# Designing a minibinder for myosin light chain kinase 2

The target is myosin light chain kinase 2 from the turtle Pelodiscus sinensis, and the sequence used may cover just one domain. The site is a largely helical surface with nonpolar side chains and several charged and polar ones.

Target sequence: GKFGEVRTCTERGTGLKLAAKIIKKQNPKDKEMALLEIEVMNQLNHQNLIQLYEAIETPREIVLFMEFVEGGELFERIIDEDYHLTEVDCMVFVRQICDGITFMHQMRVLHLDLKPENILCVASTGHMVKIIDFGLARRYNPREKLKVNFGTPEFLSPEVVNYDQVSYSTDMWSLGVITYMLVG

Starting binder, 70 residues: MKFKLSEEQKEAIREYVERNKEKIIEEFGGNPLLAFAVVAAYAALLSGGFENVDEEQLMKLFKEVEEILR

Computed backbone of the complex, before any changes:
């Protein structure tokens, strides 16, 4: 994402391929945001959500070791004329995205940056997808009026555009945009 | 940015959900988020783009769809 570099690495002992998100501590807020991302991801264990395995902190960096997937962004596959995906294929993708978001919301987590770039295919073939990048995610507390001014313009819900309170519907709006792009 | 679905288009969406209610419930476990995704996509297709969809009207239509699926 915008706030970190992602590299492939190998876990010693197992040989397991991992993704490492490296977040440099360039200002005080960088550490705060990284710790929030770790807190959020530690609560998420679902087949359609990228898994955080471990996080380490050094004097200059925070490193998140995550599940590695090889298939690239879902929408790169969708726009590739060679794939010729059907409406049935798209609904399989939509169902998985919905399952991931449902789990997140059951855990009281808002993603707040759902967009095509944040949905990856697990492998170069097949239909398994996972939602990534919880760097802007927040815990939902109905007793608080959380407002945000970030995200990607094309996918922003009206409440984010108007600097109003966000909620589960904020992610639902983004899901609607994503679904429209998949079937349109 | 305004949602412009006609009453006829809204009725078509409601009728589609009603006719397929048992199939939707059976195949998707009644997951309301999937129903929302379908309704939102249809609203955007009928409006000529998601930028033309009014969130308040979309959520109202979705609540009606949830009642149908109950």

Every structure here is computed, and every verdict rests on predictions of the interface rather than on measured binding. Each design adds mutations to the incumbent, the best binder so far. Mutated positions always belong to the binder.

## The second helix and the loop after it

Is A to P at position 37 likely to strengthen binding? No, it probably weakens it. A37 sits in the binder's second helix, against the target's L175 and T179, and with proline the model finds no reliable binding arrangement. Proline lacks a backbone NH for helical hydrogen bonding, so it may disturb this helix.

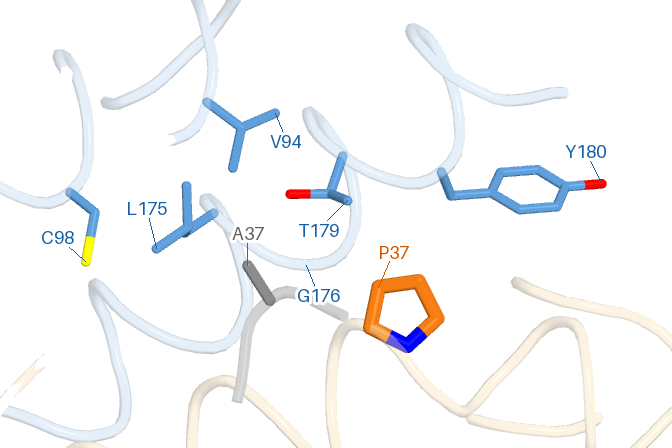
A to P at position 37 near target L175 and T179, with the old side chain gray, the new one orange and target residues blue. Here and below, any dashes link polar atoms that lie close in one sampled model; only those that persist from model to model count as bonds in the text.

What about A to P at position 37, E to Q at 55 and K to E at 63: good idea or bad? Bad, as predicted binding drops sharply. In the third helix, E55 touches target P158 and W173 and lies near the like-charged E159, while K63 has no lasting contact. Any relief of that repulsion fails to rescue the design, which again cannot be placed with confidence.

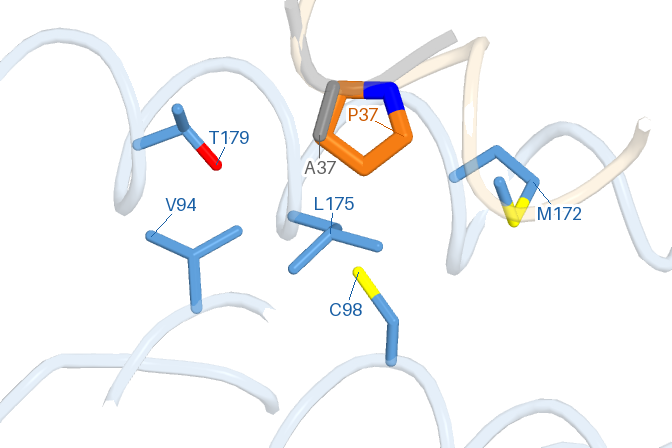
A to P at position 37, with target V94, L175 and T179.

Is the binder worse after L to A at position 34, A to F at 40 and L to K at 45? No, it is predicted to bind better, and it becomes the incumbent. All three lie in the second helix. A34 still meets target C98, and K45 still meets target Y180. Where A40 only grazed target G176, F40 rests on both G176 and W173, although the binder's E55 loses its contacts. Glycine has no side chain and plausibly leaves room for a ring, but the three mutations share the credit.

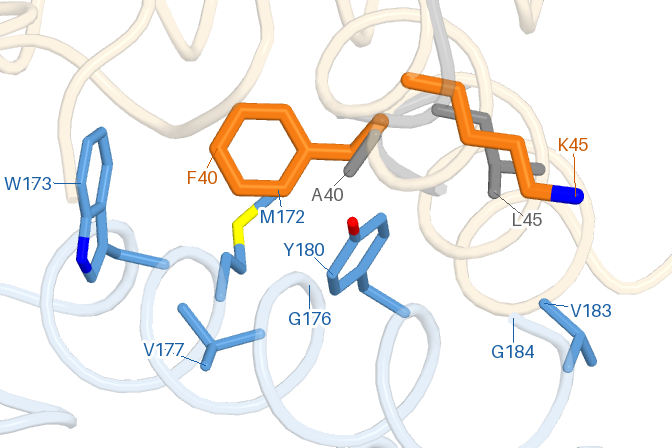
L to K at position 45 and A to F at 40, with target W173, G176 and Y180.

Would you expect F to P at position 50 to make binding tighter or looser? Tighter, by prediction, so the proline is kept. This loop residue gives up target W173 but holds on to V177 and Y180. The binder's E55 regains target P158 and W173, while K45 leaves target Y180. Proline may steady the loop, or ease crowding beside the binder's F40.

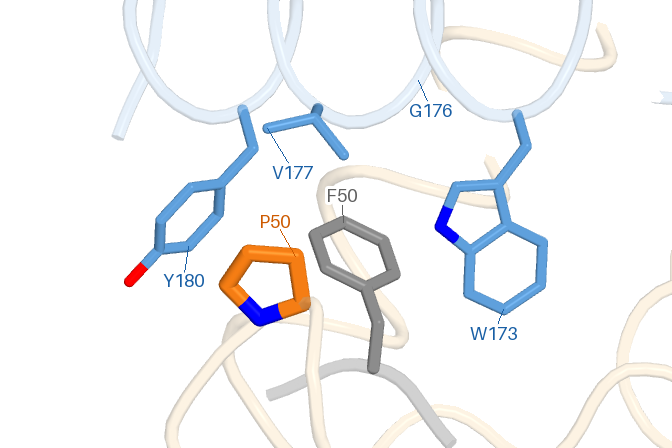
F to P at position 50, with target W173, V177 and Y180.

## Where the first helix meets the second

Do E to Q at position 27, N to S at 31 and L to N at 33 improve binding, or are they a liability? Together they are a predicted liability. Q27, in the first helix, keeps a backbone hydrogen bond to target R95 and adds contact with M91. In the loop, however, S31 loses the hydrogen bonds N31 made to target D99 and T102. N33 bonds to target T102 and stays on M172, but abandons C98, I101 and L175. One new polar link seems poor compensation for these losses.

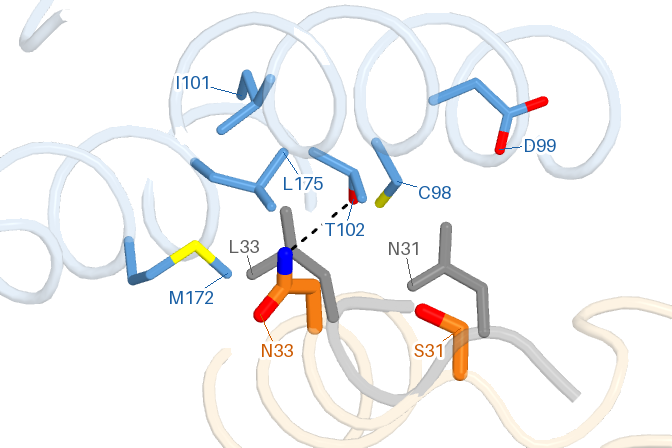
L to N at position 33 and N to S at 31, with target C98, D99, I101 and T102.

Is A to P at position 37 likely to strengthen the present incumbent? No, it probably weakens it. Proline keeps target L175 and T179 and also reaches V94, but the binder's L33 comes away from target C98, I101 and L175. The local gain apparently costs packing one helical turn away.

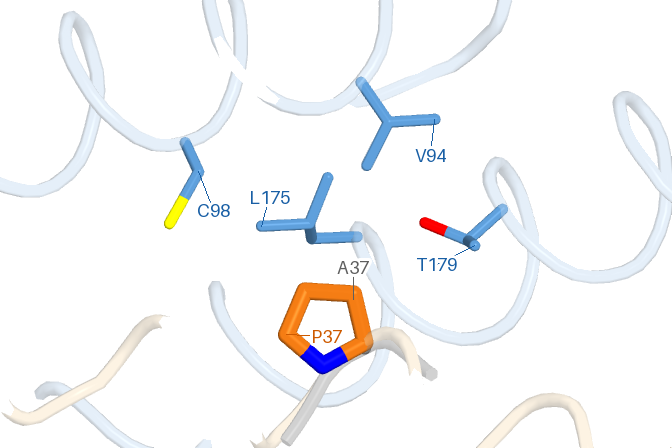
A to P at position 37, with target V94, C98, L175 and T179.

Is it a good idea to combine F to L at position 28, A to P at 37 and V to L at 38? It is: predicted affinity rises, and all three carry forward. In the first helix, L28 keeps target M91 and R95 but releases V94, which P37 now touches. L38 brushes target M91 and T179, where V38 had no stable contact. The binder's L33 again loses packing, but its first helix gains: Y16 hydrogen-bonds to target E87, K23 forms a salt bridge with E87, and E27 meets M91.

Perhaps the smaller residue at 28 makes room for proline and lets the helices settle differently. A mutation that hurts alone can belong to a favorable combination.

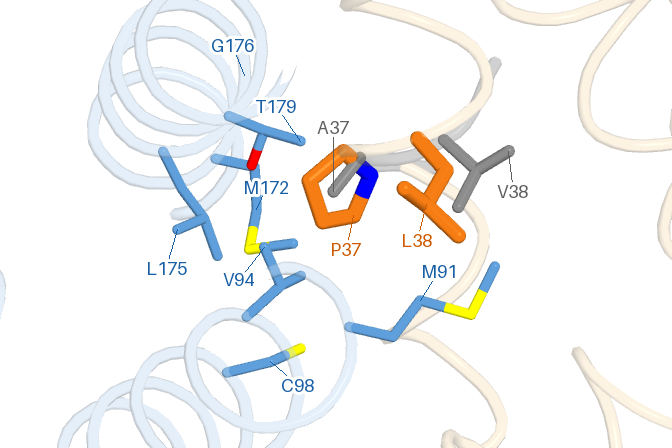
A to P at position 37 and V to L at 38, with target M91, V94, L175 and T179.

## The middle of the second helix

Is the binder worse after F to R at position 40? Yes, it is predicted to bind far worse. F40 lies across target W173, G176 and V177, and with arginine no dependable complex emerges. A flexible, charged side chain is probably a poor substitute for a flat ring on this nonpolar patch.

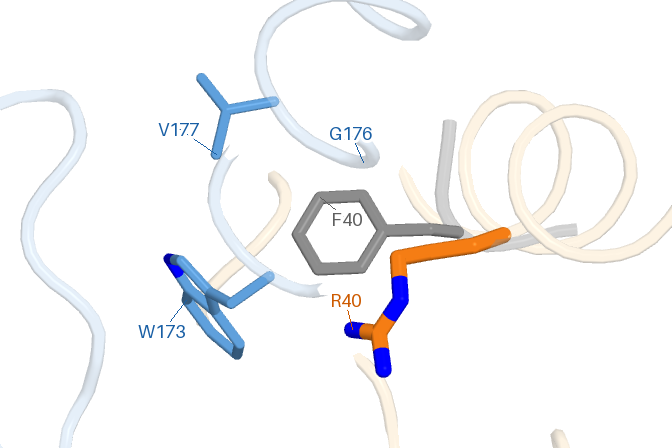
F to R at position 40, with target W173, G176 and V177.

Does a design with N to A at position 31, F to P at 36 and F to I at 40 bind more tightly or more loosely? Much more loosely in the model, which cannot settle on a pose. Alanine cannot make N31's hydrogen bonds to target D99 and T102, proline replaces a helical ring that rests on target M172, and isoleucine replaces the ring on target W173. Any of these could contribute.

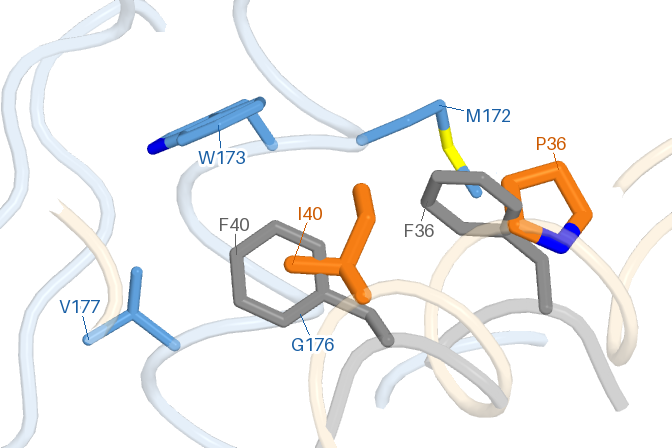
F to I at position 40 and F to P at 36, with target M172, W173, G176 and V177.

## Along the first helix

Does Y to F at position 16 improve binding, or is it a liability? It is a predicted liability. The ring still touches target E87, but without its hydroxyl it cannot hydrogen-bond to the carboxylate. Since that hydroxyl is the only chemical difference, the bond probably matters.

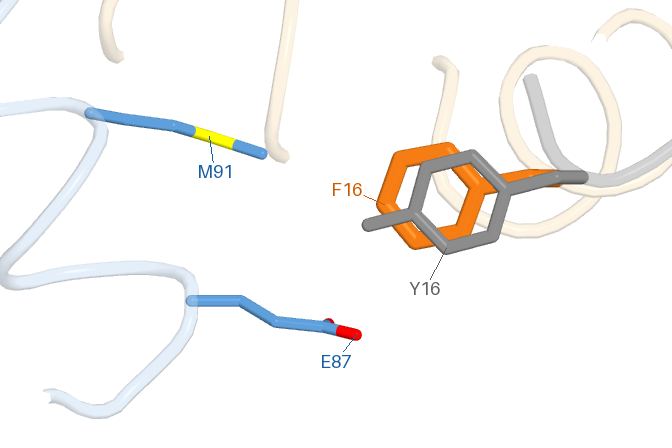
Y to F at position 16, with target E87 and M91.

Are E to Q at position 27, Y to H at 42 and P to L at 50 likely to strengthen binding? No, they probably weaken it greatly. Q27 keeps target V88, M91 and the backbone bond to R95, and L50 keeps target V177 and Y180. H42, in the second helix, loses only a faint touch on target E87. These small contact changes do not explain so large a drop.

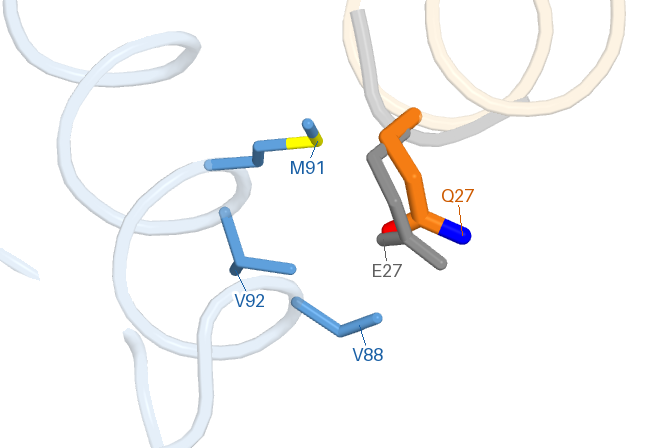
E to Q at position 27, with target V88, M91 and V92.

And E to K at position 27, good idea or bad? Good: predicted affinity rises, and this is the new incumbent. Lysine preserves the packing on target V88 and M91 and the backbone bond to R95. Nearby, the binder's N31 gains contact with target R95, and L33 with target T102. Lysine's long carbon chain may suit this surface, and its charge may suit the acidic target residues in the area, though K27 shows no salt bridge.

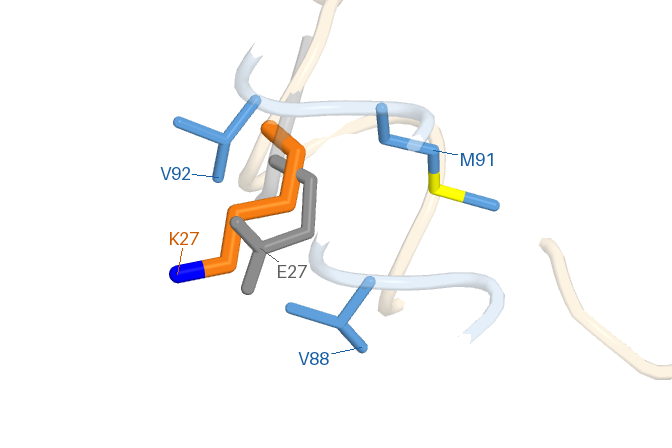
E to K at position 27, with target V88, M91 and V92.

## Across the helical face and its loops

Is the binder worse after F to L at position 40, Y to F at 42 and P to D at 50? Yes, far worse by prediction, with no trustworthy pose. Leucine removes the ring from target W173, G176 and V177. F42 cannot make the hydrogen bond Y42 now forms with target E87, and aspartate puts a charge where proline met target V177 and Y180. Their separate costs are unknown.

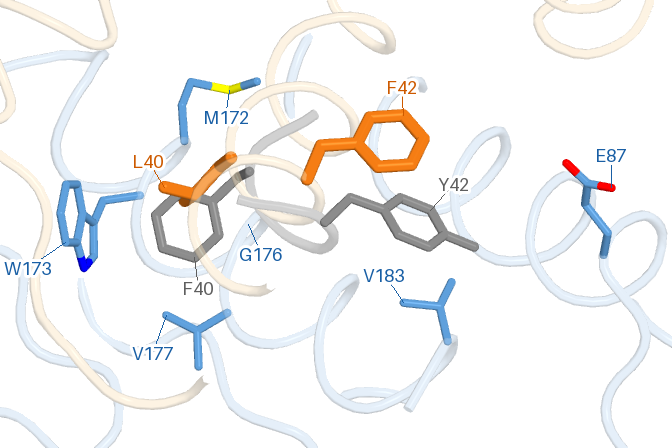
F to L at position 40 and Y to F at 42, with target E87, W173, G176 and V177.

Would Y to F at position 16, A to M at 34 and F to M at 40 tighten or loosen binding? They are expected to loosen it greatly. F16 loses target E87, M34 still touches target C98, and M40 keeps target W173 and G176 but misses V177. The binder's L58 picks up target W173, yet K23 loses its salt bridge, L28 leaves target M91, and N31 stops packing on target R95. The grip appears to slacken at both helices.

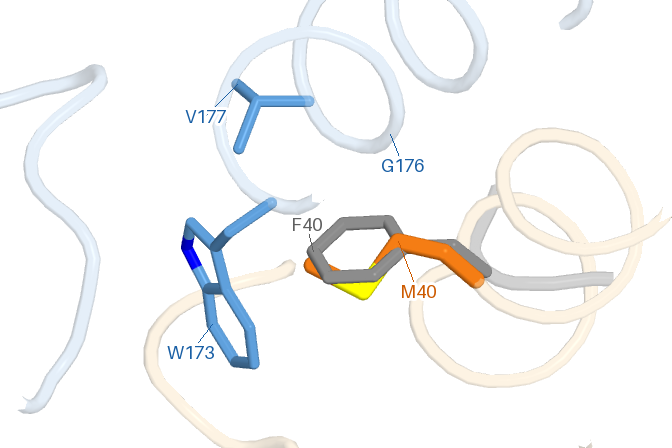
F to M at position 40, with target W173, G176 and V177.

Do K to Q at position 27, A to L at 34 and F to I at 40 help or hinder? They are a large predicted liability, and the binder's placement becomes uncertain. The design gives up the lysine on target V88 and M91 and adds bulk at target C98. It also puts a branched side chain at 40, which probably covers target W173, G176 and V177 less well than a ring.

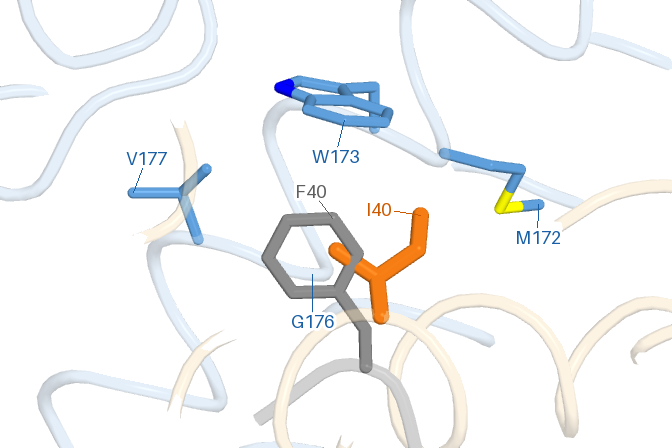
F to I at position 40, with target W173, G176 and V177.

Is N to S at position 31 likely to strengthen binding? No, it probably weakens it severely. N31 leans on target R95 and hydrogen-bonds to D99 and T102. Serine keeps none of this, and the binder's L33 also leaves target T102. Serine is polar too, but it seems too short to replace an amide that can both donate and accept hydrogen bonds.

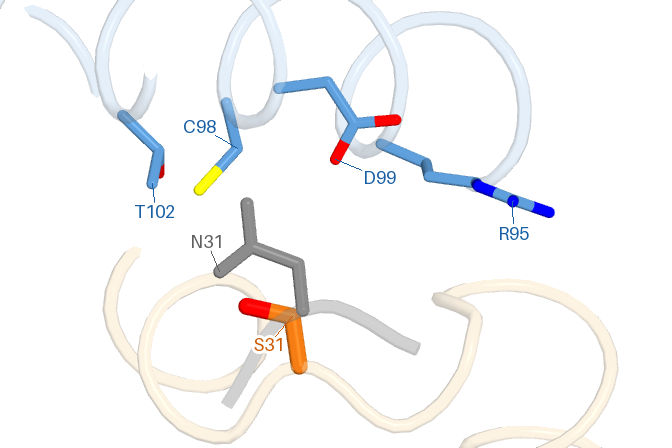
N to S at position 31, with target R95, D99 and T102.

Is it a good idea to combine I to L at position 25, K to D at 27 and P to A at 37? No, predicted binding drops. Position 25, in the first helix, makes no sustained contact either way. The short D27 keeps the backbone bond to target R95 but loses V88 and M91, and A37 loses target V94. The binder's L33 recovers target C98, I101 and M172 while leaving T102, but Y16 loses its bond to target E87 and N31 its packing on R95. Restoring the packing around L33 apparently does not make up for a looser first helix.

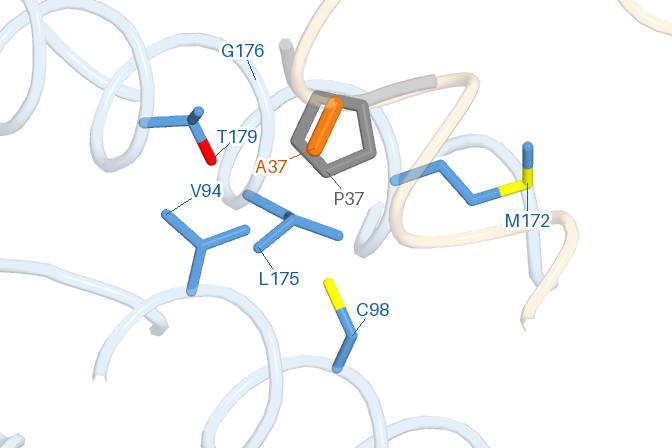
P to A at position 37, with target V94, L175 and T179.

## What this target wants

The best design overall is the one that introduces E to K at position 27. It also carries L28, A34, P37, L38, F40, K45 and P50. It is predicted to bind far better than the starting binder, with a confidently modelled interface.

Final binder: MKFKLSEEQKEAIREYVERNKEKIIEKLGGNPLAAFPLVFAYAAKLSGGPENVDEEQLMKLFKEVEEILR

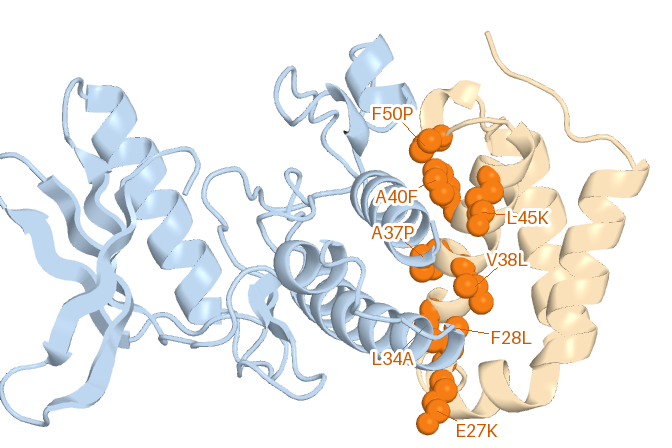
The final complex, with the target pale blue, the binder pale orange and side chains that differ from the start as orange spheres.

The predictions favor a nonpolar center with polar anchors around it. The center is phenylalanine at binder position 40, over target W173, G176 and V177. Around it, the binder's F36 covers target M172, small A41 and A44 sit against target Y180, and proline at 50 meets target V177 and Y180. Proline at 37 is favored only in company, having succeeded alongside leucines at 28 and 38.

For anchors, the predictions favor asparagine at 31, bonding to target D99 and T102, and tyrosine at 16, bonding to target E87, which the binder's K23 and Y42 also engage. At 27 they favor lysine lying along target V88 and M91.

They argue against shortening N31, removing the hydroxyl of Y16, or putting an acidic residue at 27. They also argue against replacing F40: arginine alone costs heavily, and every design with isoleucine, leucine or methionine there fares far worse, although each of those carries other mutations too.